# Shaping a nanobody against a winged helix-turn-helix protein

The surface this binder covers is mostly helical, bordered by a short piece of strand and a loop. It belongs to a winged helix-turn-helix domain-containing protein from Paraburkholderia atlantica, and the sequence shown may be just one domain.

Target sequence: MKIGDLEVVRASRVVLRSGVPVKLSNRAYDLLELLIDANGALVSTKTILTKVWPTTIVEENNIQVHIYALRRMLGQHKHLIQTSFGRGYRLALSVAPDLKNATTHRPGKRSRESNLMGIRTGISP

Starting nanobody: EVQLVESGGGLVQAGESLRLSCAASGSTFNIIFTGWYRQPPGKQREGVAAIEADGIIHYAESVKGRFAISKANAKNTVYLQMNSLRPEDTAVYYCKVLRGLRGYWGQGTQVTVSS

This is the structural model for those sequences.
């Protein structure tokens, strides 16, 4: 599965960038996998604590630390992990690796692109 | 080790504003998260607002549009501007930072909003 410029290999529990493993703690990987499995839905803070730390009592700051690590790993794609403060986190599914569908849905300063000419300003800038 | 000192709390009337400050001292390198939390009387502590090292800001739904978090990096200080205060905003307000993997809390400052 691809997320941004990363590939998640679930069988071996590794994340690759251009074929090279990215260093990621087991807890950060578990959190990433939980967000992937939710298919873009919000995963509550309570669910994250229960699923990622099933036998350990930890504070919410552990979630925040691992979210920070995942965002640093994602780099320019860090916006794919979205926070609903007080509620939970989600991984935006619109960033699936389908490059043909990379036509400018809010991913960046794309407004310029959309004025192909067709509807030309089709959707005006 | 990080020391946090909150200030700016007090008693105000509903509809008024307060500005809280949280000054950090000690080893303040690598602060990756700064947040405000509050504990209303007889309730669990809840998150209010936060700012991450990369500038992403978060708010609890109950305070969006009324509260604003900001920071002055040169002063190692984070602020919470609280406008249009309501009696339900009455709480002890705490500052929290994450430095690396370690979290630090302030002692808290009381905010009381009377009707």
């Amino acid at each position: 599965m691809k997320i941004g410029d990363l590939e998640v290999v679930r069988a071996s529990r590794v994340v690759l960038r251009s074929g090279v493993p990215v260093k990621l703690s087991n807890r950060a990987y578990d959190l990433l996998e939980l967000l992937i499995d939710a298919n873009g839905a919000l995963v509550s803070t309570k669910t994250i604590l229960t699923k990622v730390w099933p036998t350990t009592i930890v504070e919410e700051n552990n979630i925040q630390v691992h979210i920070y690590a995942l965002r640093r790993m994602l780099g320019q794609h860090k916006h794919l992990i979205q926070t609903s403060f007080g509620r939970g986190y989600r991984l935006a599914l619109s960033v699936a690796p389908d490059l043909k569908n990379a036509t400018t849905h809010r991913p960046g300063k794309r407004s310029r692109e959309s004025n192909l000419m067709g509807i030309r300003t089709g959707i005006s800038p | 080790e990080v020391q946090l000192v909150e200030s700016g709390g007090g008693l105000v009337q509903a509809g008024e504003s307060l500005r809280l400050s949280c000054a950090a001292s000690g080893s303040t390198f690598n602060i990756i998260f700064t947040g405000w939390y509050r504990q209303p009387p007889g309730k669990q502590r809840e998150g209010v607002a936060a700012i991450e090292a990369d500038g992403i800001i978060h708010y609890a739904e109950s305070v969006k549009g009324r509260f604003a978090i900001s920071k002055a990096n040169a002063k190692n200080t984070v602020y919470l501007q609280m406008n249009s205060l309501r009696p339900e905003d009455t709480a002890v307000y705490y500052c929290k930072v994450l430095r690396g993997l370690r979290g630090y809390w302030g002692q808290g400052t009381q905010v009381t909003v009377s009707s």

Every structure and outcome here is a computed prediction, untested by experiment. Residues are numbered sequentially along each chain, without an antibody numbering scheme, and CDR1 to CDR3 are the nanobody's variable loops. Each mutant is made from the best design so far and compared with it.

## K96D

Does the K96D mutant hold onto the target as well as the starting design? No, it is predicted to hold on less well, and is dropped. The edit reverses a charge in the binder's CDR3. Neither design has a reliable pose, so contacts cannot explain the difference.

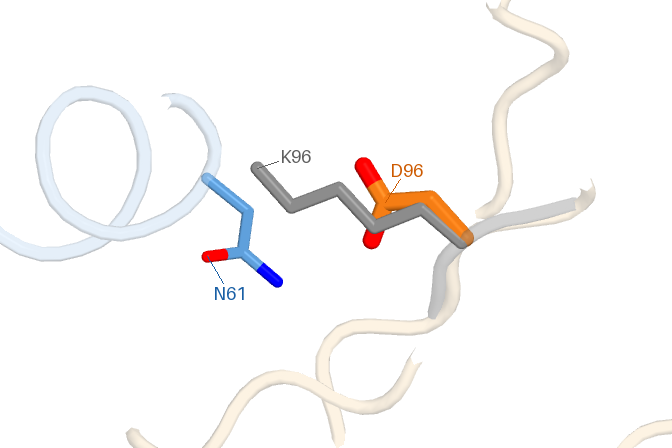
K96D near target Asn61, with the old binder laid onto the new pose, the old side chain gray, the new one orange and target residues blue. The close-ups each come from a single predicted structure, whose polar contacts are dashed; some don't hold up in repeat predictions, and the text doesn't count them.

## F33L

Is F33L expected to improve, impair or maintain binding? It likely improves it, giving a new best design so far. With phenylalanine at this CDR1 position, the binder cannot be placed reliably; with leucine it can, and Leu33 grazes target Gln64. So faint a contact explains little, though the smaller side chain may let the surfaces meet.

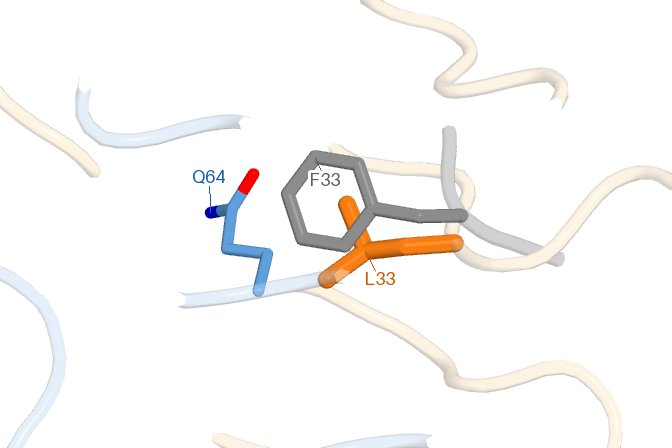
F33L beside target Gln64.

## H58D+L101F

Does H58D+L101F favor or disfavor binding? It is predicted to favor binding strongly, and both edits are carried forward.

In the binder's CDR2, His58 rests against target Thr83 and Phe85, whereas Asp58 keeps to Thr83 and hydrogen-bonds with it. In CDR3, Phe101 retains leucine's packing on target Asn62 and Val65 and also reaches Ser124. The backbone of binder Asp54 gains a hydrogen bond to target Lys78. A polar acceptor and a broader hydrophobic surface could both help, but their contributions cannot be separated.

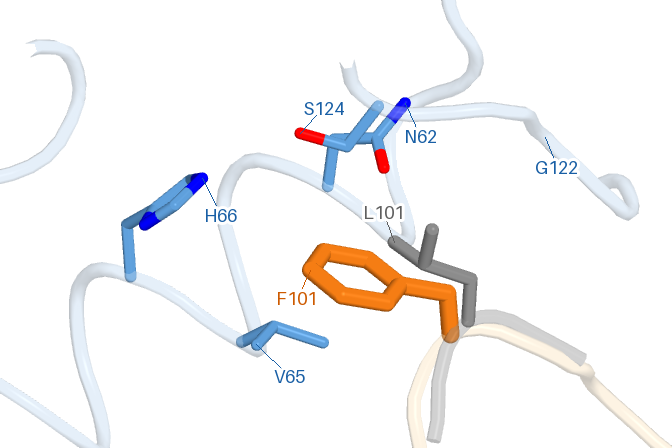
L101F near target Asn62, Val65 and Ser124, with the old binder laid onto the new pose.

## K96W+R102A

Is K96W+R102A a gain-of-affinity change? No, predicted affinity falls sharply, and the mutant has no dependable pose. In the best design so far, CDR3's Lys96 hydrogen-bonds to target Asn61 and Gln64, while binder Arg102 only brushes Asn61. Losing the lysine's amino group is a plausible cause, although this pair of edits cannot establish it.

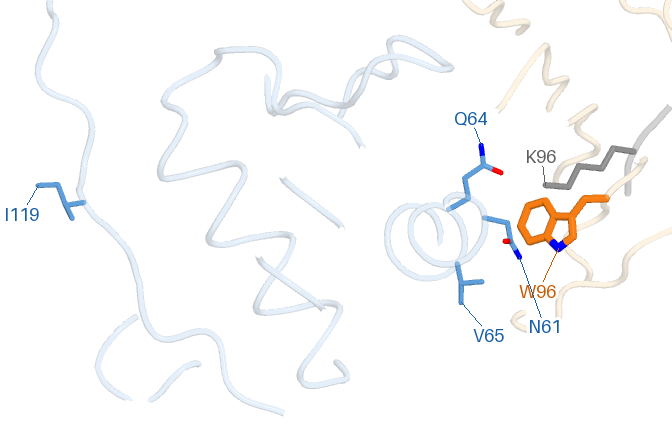
K96W near target Asn61, Gln64 and Val65.

## I32V

How does I32V change binding? It leaves predicted binding about as it is, so isoleucine stays. Either CDR1 side chain packs against target Val65 and Tyr68, and in the mutant, binder Leu98 and Phe101 add contacts with target Val65 and His66, respectively. A slightly shorter hydrophobic group apparently covers this patch adequately.

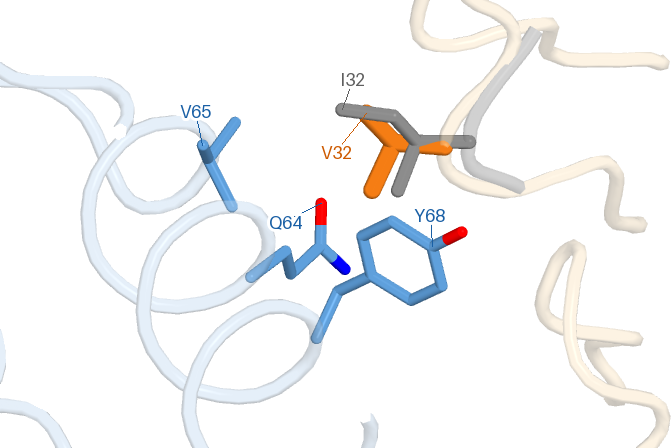
I32V against target Val65 and Tyr68.

## A53L+Y59T

Does A53L+Y59T improve binding? No, the prediction is roughly neutral, and neither CDR2 edit is kept. Binder Leu53 lies against target Tyr68 as alanine does, and binder Thr59 skims target Phe85 as tyrosine does. The pose moves, but these residues keep their partners.

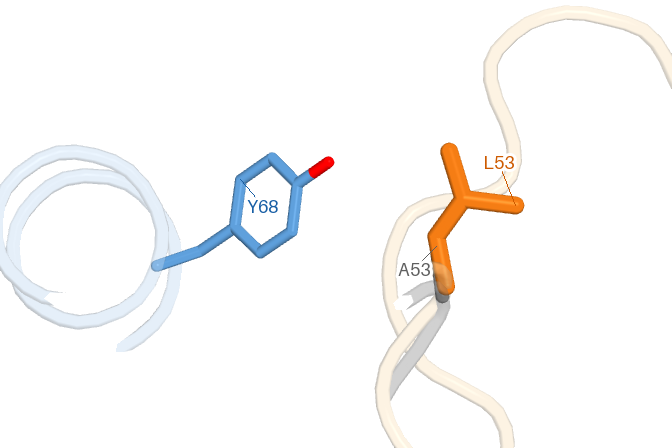
A53L beside target Tyr68.

## I57Y+F101V

Does the I57Y+F101V mutant hold on as well as before? No, its predicted hold is weaker. Binder position 57, in CDR2, has no consistent target contact with either residue. In CDR3, Val101 still packs on target Val65 and gains a backbone hydrogen bond to Asn61, but loses phenylalanine's packing on Asn62 and Ser124. The pose shifts, and binder Asp58 loses its bond to target Thr83. Reduced coverage may be responsible, though I57Y could act indirectly.

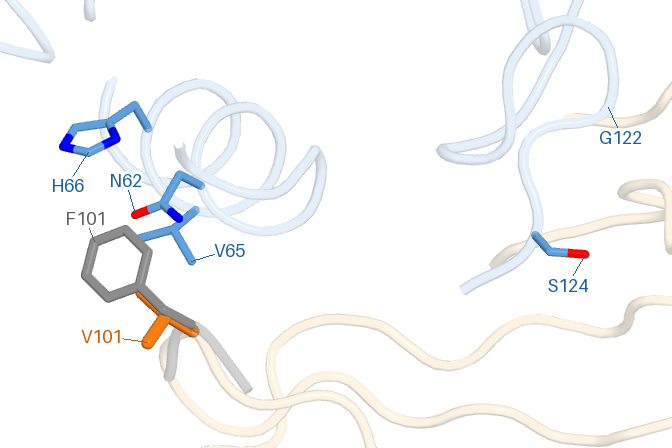
F101V near target Asn62, Val65 and Ser124.

## D58N

Should D58N improve, impair or maintain binding? It likely maintains it, and aspartate stays. Binder Asn58 still lies against target Thr83, without the hydrogen bond. Binder Ile32 also loses contact with target Val65, and binder Glu52 its packing on target Tyr68. Neither the negative charge nor that hydrogen bond seems essential at this CDR2 position.

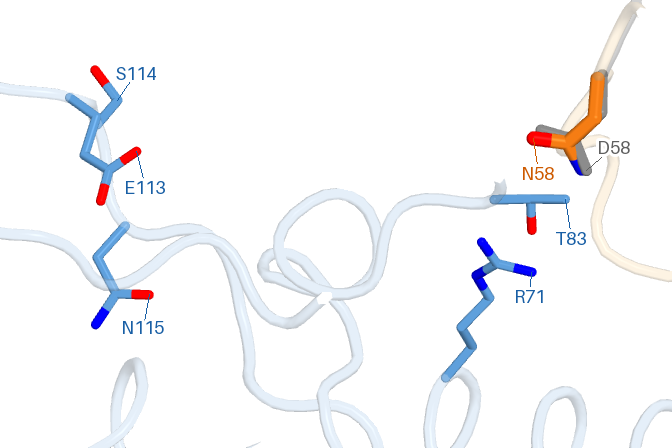
D58N near target Arg71 and Thr83.

## K96S

Does K96S favor or disfavor binding? The prediction strongly disfavors it, and no reliable pose remains. Serine can form hydrogen bonds, but is probably too short to reach target Asn61 and Gln64 as binder Lys96 does, and it lacks the charge. This single edit shows that replacing the lysine is enough to unsettle the modeled interface.

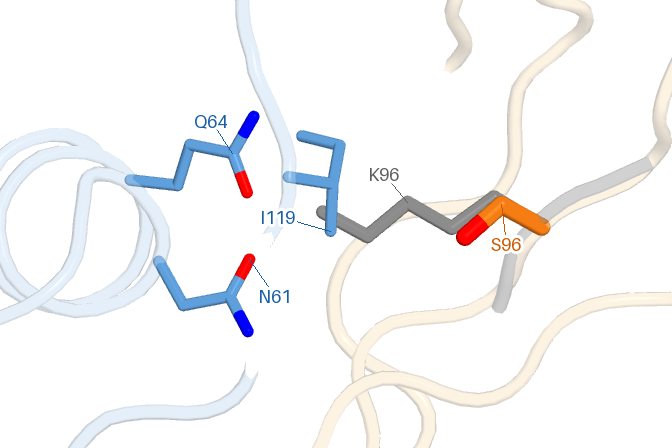
K96S near target Asn61 and Gln64, with the mutant laid onto the earlier pose.

## I56R

Is I56R a gain-of-affinity substitution? No, predicted affinity is about unchanged, and the edit is not kept. In CDR2, Ile56 packs against target Arg71, Lys78 and His79. Arginine retains only Arg71, bringing like charges together, and the hydrogen bonds from binder Asp54 and Asp58 to target Lys78 and Thr83 disappear. New packing by binder Leu98 and Phe101 on target Val65 and His66 may compensate.

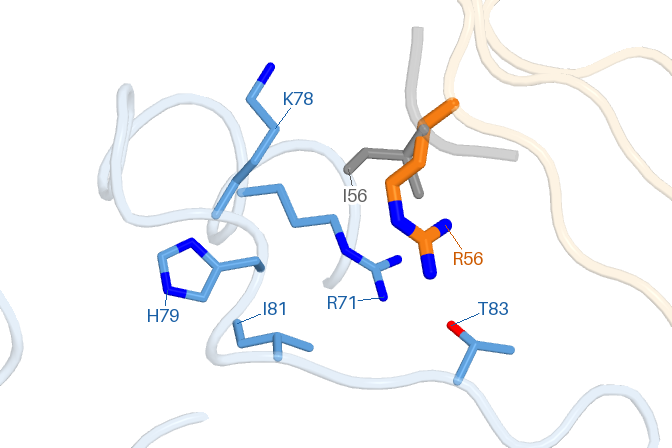
I56R near target Arg71, Lys78 and His79.

## G100A+G103L

How does G100A+G103L change binding? It erodes predicted binding. In the binder's CDR3, Ala100 grazes target Val65 just as glycine does, while Leu103 loses glycine's light touch on target Asn61. Binder Lys96 also loses its hydrogen bond to Asn61. Glycine allows backbone shapes that other residues resist, so either edit might distort the loop.

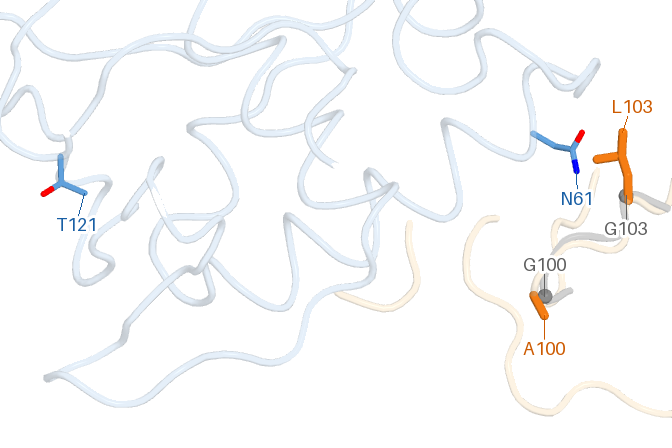
G100A+G103L, with target Asn61 and Thr121.

## I56P

Does I56P improve binding? No, it makes predicted binding worse. Binder Pro56 keeps isoleucine's packing on target Arg71 and Lys78 but loses His79. Arginine loses that contact too without a penalty, so proline's constraint on the CDR2 backbone is a likelier explanation.

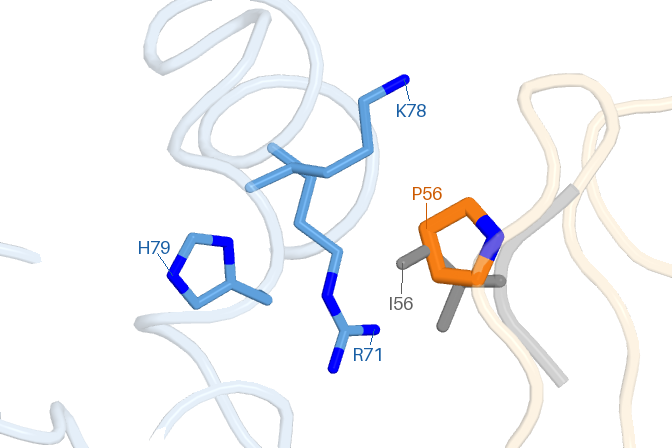
I56P near target Arg71, Lys78 and His79.

## G103E

Does the G103E mutant hold on as well as before? No, it is expected to hold less well. Binder Glu103 packs on target Asn61, which glycine only brushes, but sits near the like charge of target Glu59. Binder Leu98 gains packing on target Val65, and Phe101 a backbone bond to Asn61, yet binder Lys96 loses its own bond to Asn61. That loss also accompanies Leu103, suggesting that a side chain here disturbs CDR3, perhaps compounded by repulsion.

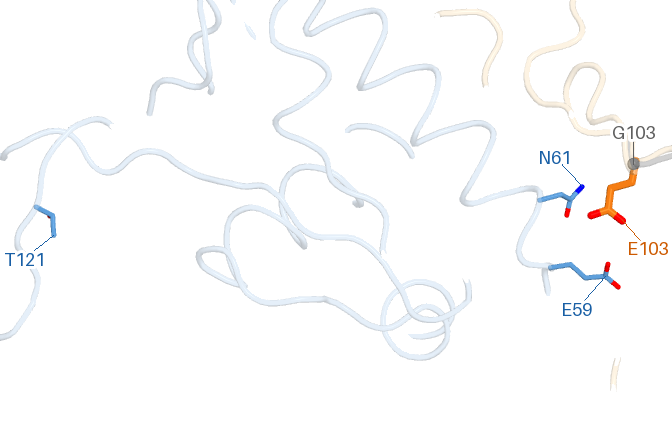
G103E near target Glu59 and Asn61.

## I32D

Is I32D likely to improve, impair or maintain binding? It likely impairs it severely, leaving no trustworthy pose. Isoleucine and valine at this CDR1 position both cover target Val65 and Tyr68. Aspartate would have to shed water against that largely nonpolar patch, which probably makes it a poor fit.

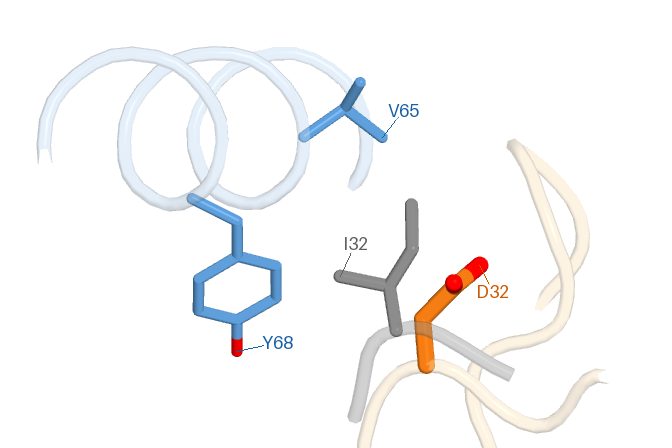
I32D near target Val65 and Tyr68.

## K96V

Does K96V favor or disfavor binding? It is predicted to disfavor binding heavily, again with no reliable pose. Valine's side chain cannot replace the hydrogen bonds from binder Lys96 to target Asn61 and Gln64. Together with the aspartate, tryptophan and serine mutants, this suggests a need for a long, positively charged donor.

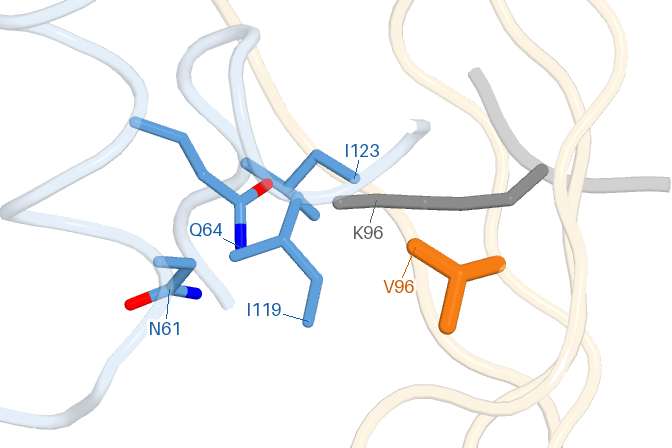
K96V near target Asn61 and Gln64.

## D58R

Is D58R a gain-of-affinity substitution? No, predicted affinity drops steeply. Binder Arg58 still touches target Thr83, but loses the hydrogen bond and brings a positive charge close to target Arg71. The pose shifts, and CDR2 loses contacts from Glu52, Asp54 and Ile56 to target Tyr68, Lys78 and Arg71, respectively. Added CDR3 packing on target Val65 and His66 does not make up for this. Since neutral asparagine is tolerated, repulsion and bulk are the probable causes.

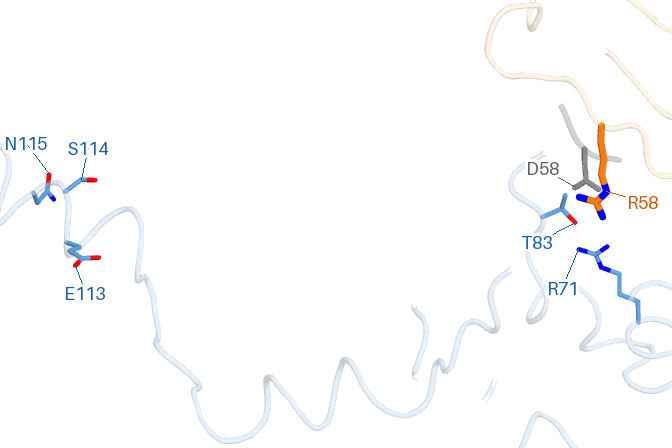
D58R near target Arg71 and Thr83.

## E52D

How does E52D change binding? It boosts predicted binding, and becomes the best design so far. In CDR2, Glu52 packs on target Tyr68 and Arg71 and forms a salt bridge with the latter; the shorter Asp52 keeps only Tyr68.

Binder Tyr59 gains a backbone-to-backbone hydrogen bond with target Phe85, and binder Phe101 a backbone bond to target Asn61, while the hydrogen bonds to target Lys78 and Thr83 go. The shorter side chain may let the binder settle more favorably, even at the cost of its salt bridge.

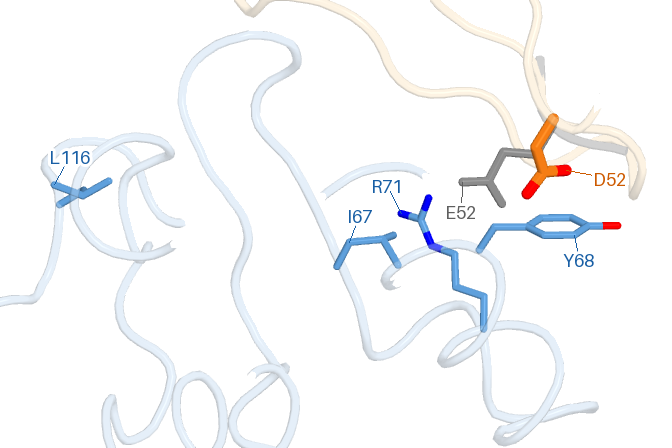
E52D near target Tyr68 and Arg71.

## L98A

Does L98A improve binding? No, it makes predicted binding much worse. In the best design so far, CDR3's Leu98 packs against target Asn61, Gln64 and Val65, whereas alanine merely grazes Asn61. Binder Ile32 loses target Val65, and the hydrogen bonds from binder Tyr59 to Phe85 and Lys96 to Asn61 vanish. New contacts with target Gln64, His66 and Thr83 fail to compensate, suggesting that leucine's bulk supports the surrounding interface.

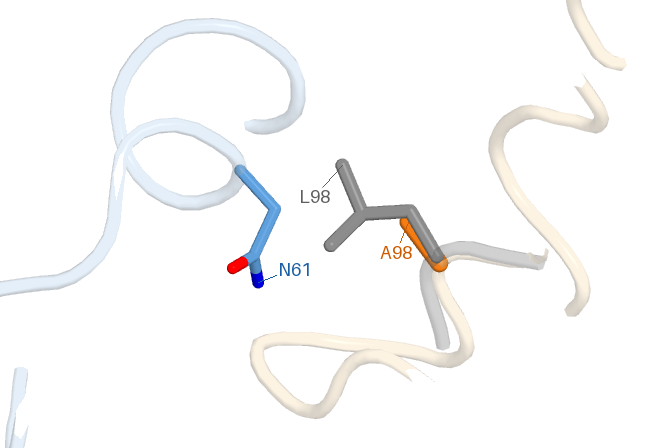
L98A near target Asn61, with the old binder laid onto the new pose.

## D54G+F101A

Does the D54G+F101A mutant hold on as well as before? No, its predicted hold is weaker, and it is dropped. In CDR2, Gly54 trades aspartate's salt bridge with target Arg72 for a backbone hydrogen bond to target Lys78. In CDR3, Ala101 only skims target Asn61, Asn62 and Val65, losing phenylalanine's packing and backbone bond. Binder Tyr37 and Tyr59 lose their packing and bond to target Phe85, although contacts with target Gln64 and Thr83 appear. Either edit could account for the decline.

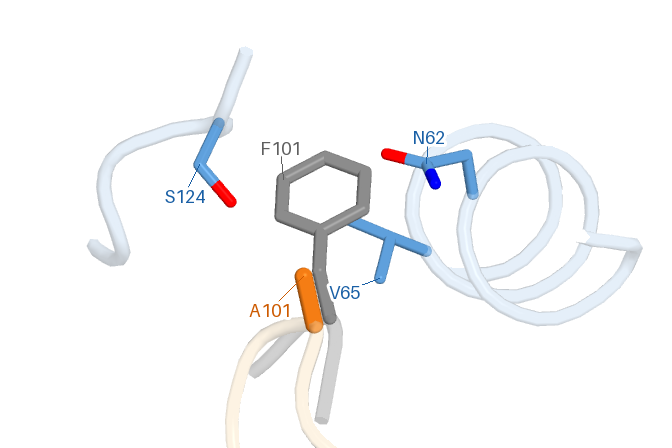
F101A near target Asn62, Val65 and Ser124, with the old binder laid onto the new pose.

## What this target wants from a binder

The best design overall carries F33L+E52D+H58D+L101F. It is predicted to bind far better than the starting design, with a confidently modeled interface.

Final nanobody: EVQLVESGGGLVQAGESLRLSCAASGSTFNIILTGWYRQPPGKQREGVAAIDADGIIDYAESVKGRFAISKANAKNTVYLQMNSLRPEDTAVYYCKVLRGFRGYWGQGTQVTVSS

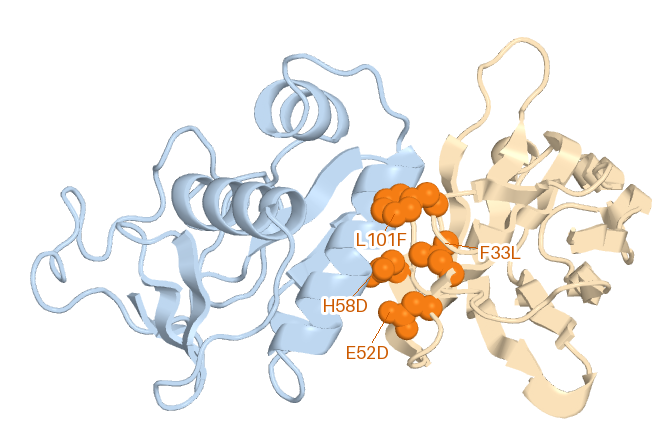
The whole final complex, with the target pale blue, the binder pale orange and side chains that differ from the start as orange spheres.

Against the helical face, the predictions favor binder Lys96 for hydrogen bonds to target Asn61 and Gln64, supported by hydrophobic bulk. Binder Leu98 packs on those residues and Val65, and isoleucine or valine at binder position 32 covers target Val65 and Tyr68. Binder Phe101 covers target Asn62 and Val65, though it is never tested alone. Leucine is preferred to phenylalanine at binder position 33.

In CDR2, the predictions favor short, acidic side chains. Binder Asp52 joins Ala53 against target Tyr68, while Asp54 and Asp58 form salt bridges with target Arg72 and Arg71, respectively; asparagine also serves at 58 in the earlier design. Binder Ile56 rests on target Arg71 and Lys78. Target Phe85 is held by binder Ala50, the backbone of Tyr59 and framework Tyr37, which also hydrogen-bonds to target Gln64.

In the binder, the predictions argue against replacing Lys96, shrinking Leu98, or placing aspartate at 32, proline at 56, arginine at 58 or glutamate at 103, where glycine appears safest.